The starting design was a 90-residue minibinder whose three helices lay against a largely helical surface of its target, a diguanylate cyclase.

Target sequence: MYKNAVKSHIDSDIKIVKKNITLSKLIASKENFKLLAIVNESNKLVGIIDYRQLSISVLKQLSKKTTKNIEAVLNKEISFYMNKDFITAYPEDDLEKIFDNMLKNKTEYIIIVDNKNHPLGVANLYDLYETVIKLKIRNIGLNISLIEEKSSMEKDNVIKNLIKEIDTLNAQSTIDALTGLYNVRFFNKVIDEEVERAIRYNYNMSIMFMDLDHFKNVNDIYGHDCGNFILHEIGKLLNNSSDNISILRKSDIAIRYGGEEFLVICPNTKKEQAYILAERIRKTIEKKSFFYEKNIINITISIGVSEYKPSSKKAISDTIKESDSAMYEAKRMGRNKVSVFND

Starting sequence: SQKEKNNKKLAAAKLAGIRYQGEIYIDQIKESKLSKKRKEELIDEINDFDSEIFIELNKNSSEEAIYKAGRKFRKFARKIEKILEEAKKQ

Computed backbone of the complex, before any changes:
């Protein structure tokens, strides 16, 4: 799922071009890119180009009174536009140190290179953020035991500092502490980017909206600690840690959306495929017996599925409302069901 | 009290630490040369340990309970790490 080394977070879908390619050839390729890695004849990294910065630079060159120089602008080598002020890392570099360095230098991207300085891929600050926060929390949690060996005076000071660090990390965290799933903050952060990817690569995206059936009864009968245990166990199921079978793909994004509500973003997935996945989730929960103290608790889930199509021009907020509507229909029809929203 | 609030935060951080380390172990197990059956058994053990500690610390967040959970986890972690190291020698 995630590791201490940068290699686990390399996006190898980086566009690499030779420094002597002309702007006209780059434009003629019609490739979509956010970031280009510029290499010399030995395939060694010499610069990077951000698409937005490139666009601005080209417009500035063309905005001169001499519009007859358009050919001269198009014939410039791409290396004229490149940024040489970039940071690199090796695949085996420590992820937390790299992330801290990126923050210190205020860089959004870091280029991953091999021993010969050939680009292997890119790591985006945003993509690293969640893993690094998890690693920092992990380190705090594992090291709490070291407090046990300290004197009473040392202990108080260490605890005070740990609480301050925990509070800071929790305020920055996009992870729901109870379930281990992403929280609504993360959802709000990534949903527009996922829509942009769907549009860029012209694929459909499905949304599952889910609500535990009769969860209030669990709390009323067994107490809120049991309800919390159930939520914790559902989180583990969705994080695919159980039974050696992953319910969700690596690209799927599971979120605790409310108290007993969950949402899954399924990139590059049509509603028919998402229905199959949702039924697998529903059946897995239906069959699971939750053991809490001396009790065996059974619970079910109702799921609504909707589909975002880039061609429809609908807002993603409409697709989310559609999945919520479908989930409510599943509850009305007897619960423990998957309903797919149909226009 | 403030001490009770602090203890709850420490207990939650302890639980999160155990969970995230468990996720790392599960990834290592999946990538190992262990048999499919053995992988499933170990992943189940990790998840069962997580459930046990969750119940204990969600119910009792005292300093003593937090430190006990840490000692239990350290022993469990040594077991998992030994199995993974032995699997690499095959």

Helix 1 of the binder ran from the target's I163 and I144, past R138, to its amino terminus. Helix 2 lay along the target's F229, H232 and K236, and helix 3 met its L142, I147 and E148. All structures and effects described here came from comparing computed models, and none was measured. Each step altered the working design, the best one so far.

The first step was N47Q/S51W/I55W, in helix 2. The backbone of N47 had hydrogen-bonded to target K236, S51 had bonded to target E233 and K236, and I55 had rested on target F229 and Y292. The variant was far less likely to bind, by the model, and was discarded. It had no reliable placement, possibly because two tryptophans were too bulky for this closely fitted face.

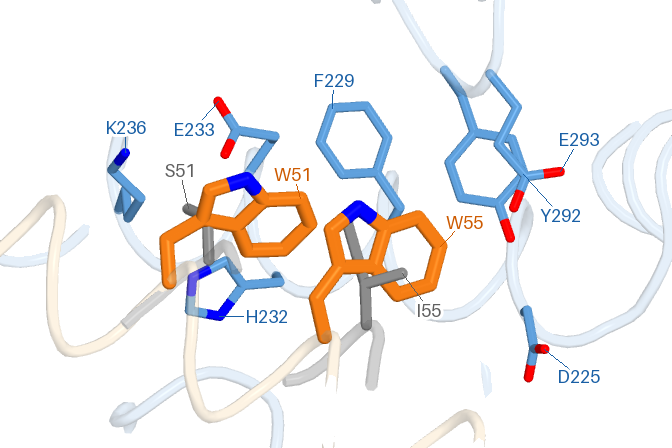
I55W and S51W near target F229, E233, K236 and Y292, with old side chains gray, new ones orange and target residues blue. In every panel, a dashed line is a polar contact in that particular model; the text follows the consensus of the predictions, so the two can differ.

Next came Y20F/F54P/K59Y. On the target, Y20 had touched Y2, K134, I137 and R138, F54 had nestled among L178, N228, F229 and H232, and K59 had paired with E293. The combination came out far behind in the prediction, and its position on the target became uncertain. Proline was the likeliest cause, since it both removes an aromatic ring and disrupts a helix.

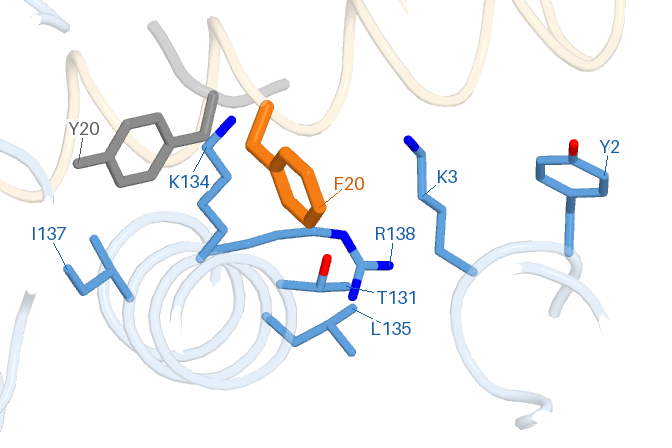
Y20F beside target Y2, K134, I137 and R138.

In L10F/Y20D/D44R, the same tyrosine changed along with L10, which had lain against target I144, I159 and I163, and D44, which had no lasting partner. These replacements were predicted to weaken binding greatly. F10 additionally reached target L162 and I166, while R44 stayed free. D20 formed a salt bridge to target R138 but lost target Y2 and I137, suggesting that a charge pair could not make up for the ring's packing.

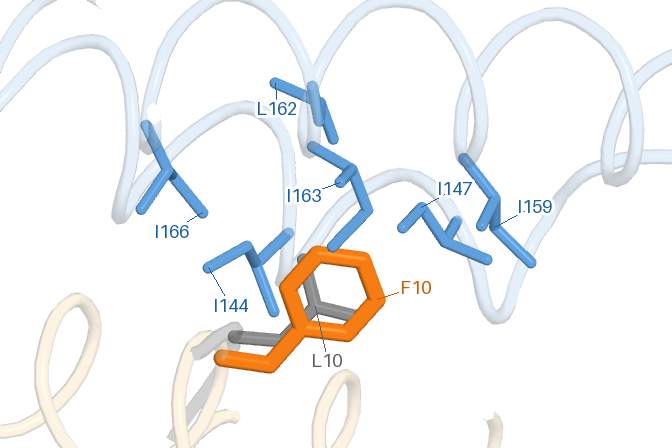
L10F among target I144, I159, L162, I163 and I166.

The fourth step made I18V/R19V/R74K. R19 had hydrogen-bonded to the target backbone at A177 and leaned on G180, whereas I18 and R74 had only grazed target L142 and S145, respectively. In the prediction, the variant fell behind. V19 merely brushed target H232, and the other two held no contact. Valine probably cost the binder both the reach and the hydrogen bonding of R19.

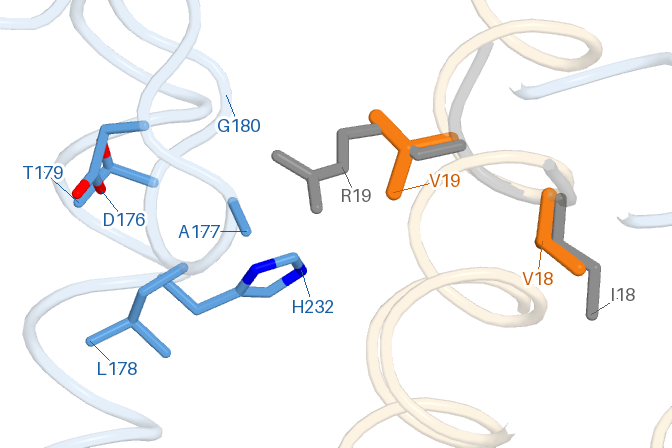
R19V and I18V, with target A177, G180 and H232.

L10M/D44Q/E63D revisited the leucine on the target's isoleucine cluster and the unengaged D44, adding E63, which had skimmed target I159. Predicted binding was essentially unchanged, and the starting design stayed in place. M10 kept target I144 and I159 but not I163, and neither Q44 nor D63 found a partner. A flexible nonpolar chain thus seemed acceptable at position 10.

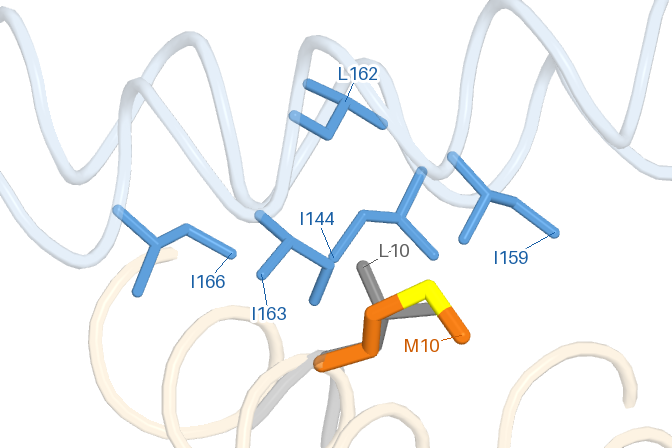
L10M beside target I144, I159 and I163.

The sixth step was N6S/D50S/F54D. N6 had touched target I163, D50 had bonded to target H232 and paired with K236, and F54 had covered the patch around target F229. By the model, binding became much less likely, with no dependable arrangement of the two chains. Putting a charge in place of the packed ring was plausibly costly, as was removing the salt bridge.

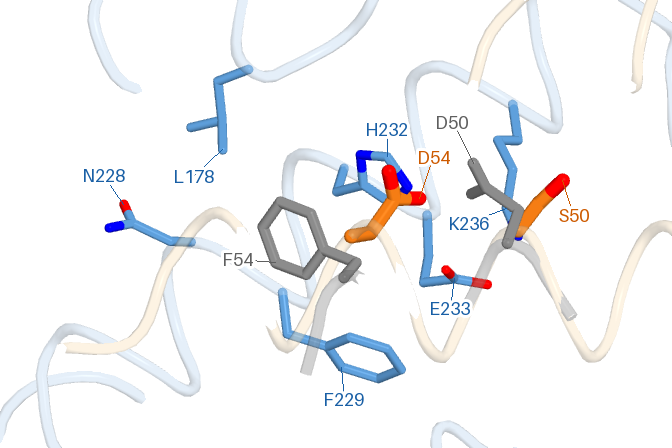
F54D and D50S, overlaid on the working design's pose, near target L178, F229, H232 and K236.

I43K/E63D/G70A involved three marginal contacts: I43 with target S241 and D243, E63 with target I159, and G70 with target S145. It came out about level in the prediction and was not adopted. K43 grazed target N244, D63 was free, and A70 settled against target S145. Small gains may have been offset by contacts lost along helix 1.

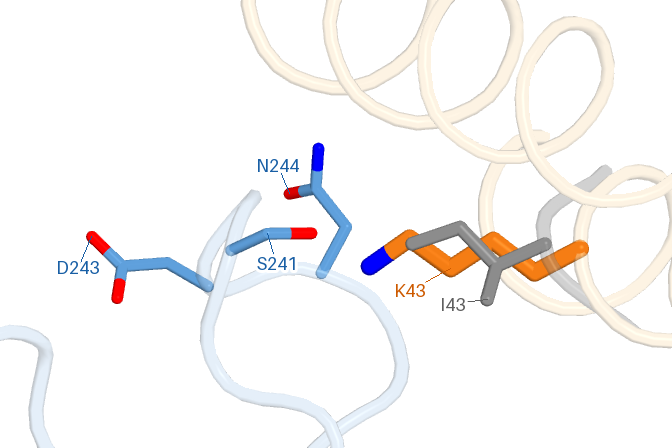
I43K near target S241, D243 and N244.

The eighth step, L10H/R19S/E23D, fell within helix 1. L10 had sat on the isoleucine cluster, R19 had reached target A177, and E23 had lightly touched several target residues, including K134. A large weakening of binding was predicted, and the binder could not be placed with confidence. Histidine may have been too polar for the cluster, and serine too short to stand in for arginine.

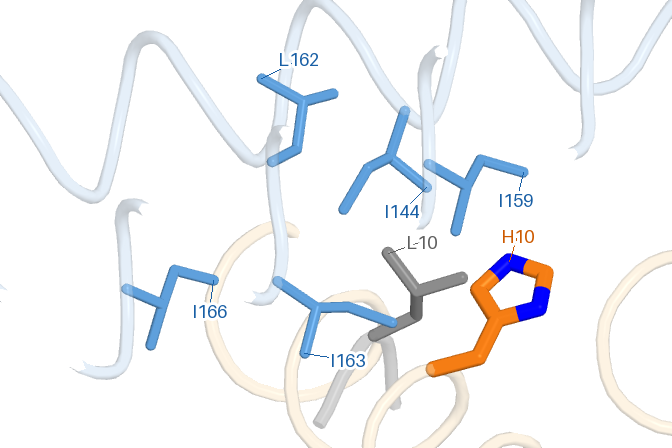
L10H among target I144, I159 and I163.

I24D/S51D/Y67Q followed. I24 had lain on target Y2 and R138, S51 had bridged target E233 and K236, and Y67 had covered target I147 and E148. The model rated this variant less likely to bind. D24 bonded to the target backbone at M1 and Y2, and Q67 retained only target E148. D51 paired with target K236 but sat close to the like-charged E233, a repulsion that may have undercut the new bonds.

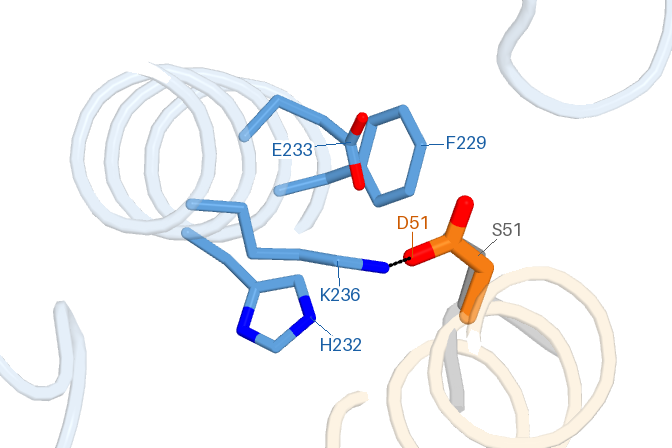
S51D beside target F229, H232, E233 and K236.

The tenth step combined R19E/Y20L/Y67Q, at residues that had met target A177 and G180, the surface around target I137, and target I147 and E148, respectively. The prediction put it far behind the working design. Without a trustworthy pose, new contacts could not be read, though the charge reversal at 19 and the lost ring at 20 were reasonable suspects.

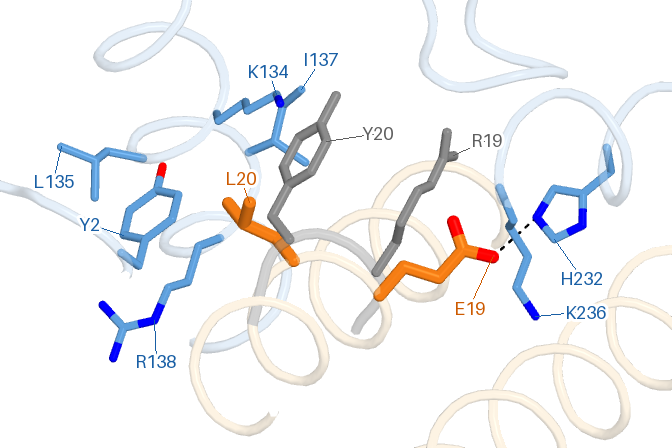
Y20L and R19E, with target K134, I137, R138, H232 and K236.

Y20L/S51D/N58K changed the tyrosine on target I137, the serine between target E233 and K236, and N58, which had hydrogen-bonded to target D225. This design was much less likely to bind, by the model, and took up no definite position. Leucine perhaps lacked the flat surface suited to position 20, although the aspartate could also have contributed.

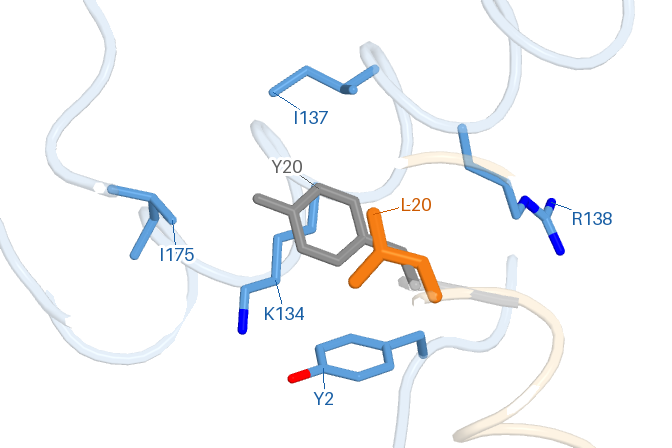
Y20L near target K134, I137, R138 and I175.

The twelfth step was K9I/S51N/N58Q. K9 had lain on target I163 and formed a salt bridge with D167, while S51 and N58 had supplied hydrogen bonds from helix 2. The set was predicted to weaken binding sharply, and no convincing complex emerged. Isoleucine could not keep the salt bridge, and the two longer polar side chains may have fitted their partners poorly.

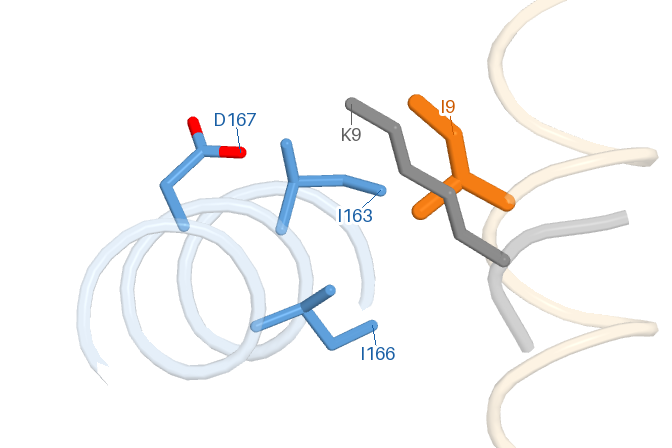
K9I beside target I163, I166 and D167.

K14L/D27E/K30R was likewise made on the starting design. K14 had touched target I144 and hydrogen-bonded to S145 and the backbone of G141. D27 had bonded to the backbone of target M1, and K30 had brushed target N240. The variant came out ahead in the prediction and became the working design. L14 rested on target G141 and I144, E27 met target Y2, and R30 bonded to the target backbone at N244. Binder R74 also gained a bond to the backbone of target S145. Leucine plausibly suited its nonpolar surroundings, though this step alone could not assign the credit.

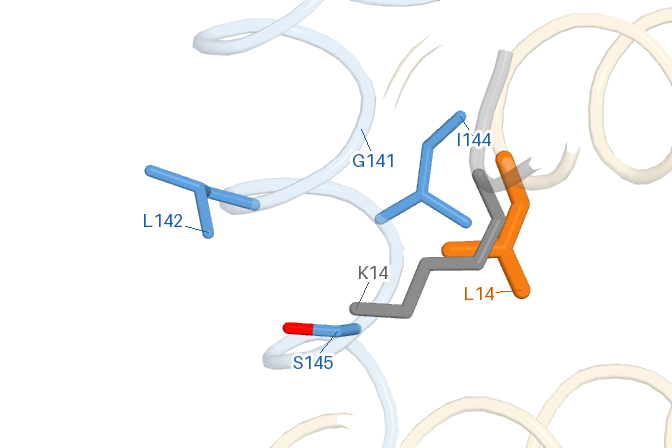
K14L against target G141, L142, I144 and S145.

The fourteenth step introduced G17A/D50K/N58E. G17 had skirted target I137, R138 and G141, D50 had held target H232 and K236, and N58 had bonded to target D225. Binding was predicted to weaken, so the replacements were dropped. A17 touched target I137 and E58 bonded to target N228, but K50 had no stable partner. Losing the aspartate's bonds probably outweighed any relief from its closeness to target E233.

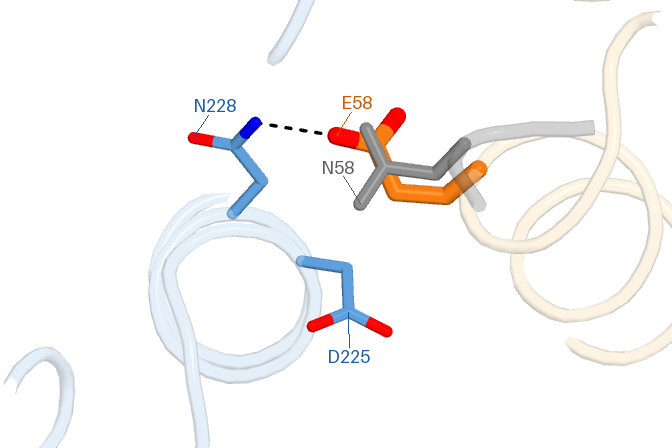
N58E beside target D225 and N228.

E27D/R30K/Y67N restored two starting residues and replaced the tyrosine on target I147 and E148. E27 had touched target Y2, and R30 had bonded to target N244. The model found binding about as likely as before, and the working design was retained. D27 and K30 only grazed the target's S241 to D243 loop, and N67 kept target E148. This pointed to L14 as the main source of the earlier gain, unless Y67N had masked a loss.

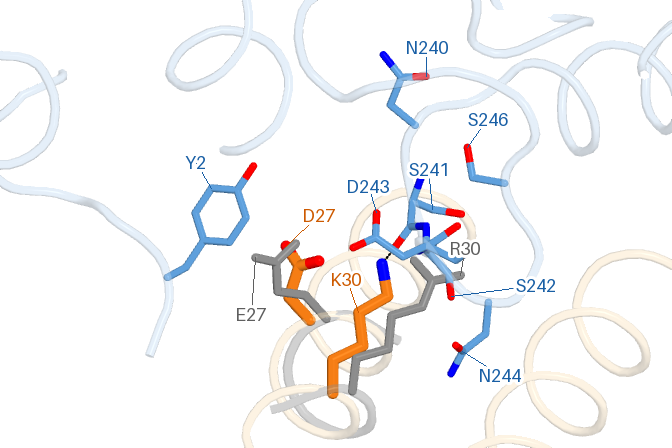
R30K and E27D near target Y2, S241, S242, D243 and N244.

The sixteenth step was N6Y/Y20F/E40K. In the working design, N6 had touched target I163, Y20 had lain on target K134, I137 and I175, and E40 had been unengaged. These replacements were predicted to strengthen binding and were kept. Y6 stayed on target I163, F20 added target G180 to the tyrosine's contacts, and K40 brushed target S242. Better nonpolar packing at 6 or 20 was a possible reason. The result also suggested that Y20F had not driven the loss in the second step.

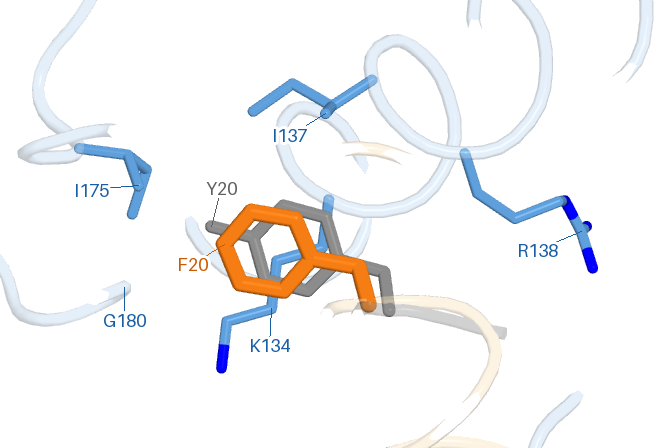
Y20F among target K134, I137, R138, I175 and G180.

The best design overall carried N6Y/K14L/Y20F/D27E/K30R/E40K. It came out far ahead of the start in the prediction, with a confidently modelled interface.

Final sequence: SQKEKYNKKLAAALLAGIRFQGEIYIEQIRESKLSKKRKKELIDEINDFDSEIFIELNKNSSEEAIYKAGRKFRKFARKIEKILEEAKKQ

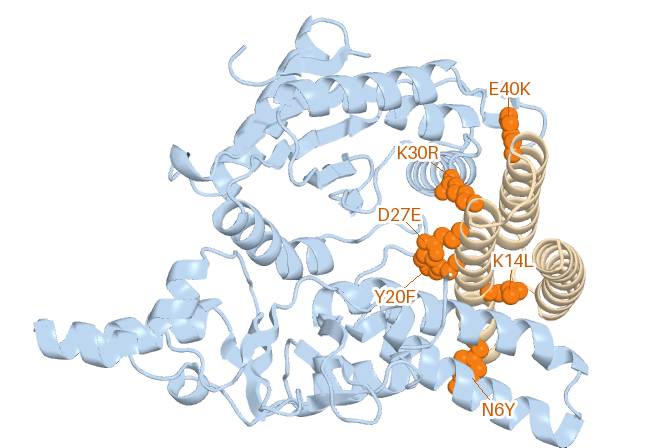
The final complex, with the target pale blue, the binder pale orange and side chains that differ from the start as orange spheres.

Because replacements came in groups, the preferences of single positions remained inferences. On binder helix 1, the predictions favored leucine or methionine at 10 and leucine at 14, both against the surface around target I144, and an aromatic ring at 20 on target I137. They also favored long basic side chains, with K9 for target D167 and R19 for the target backbone. On helix 2, they favored F54 and I55 against target F229, flanked by compact polar residues: D50 for target H232 and K236, S51 for target E233 and K236, and N58 for target D225. Binder positions 43, 44 and 63 appeared tolerant. The predictions went against designs that put charged or polar groups at 10, 20 or 54, introduced proline or bulky tryptophans into helix 2, set an acid at 51 beside target E233, or gave up the charges at 9, 19 and 50.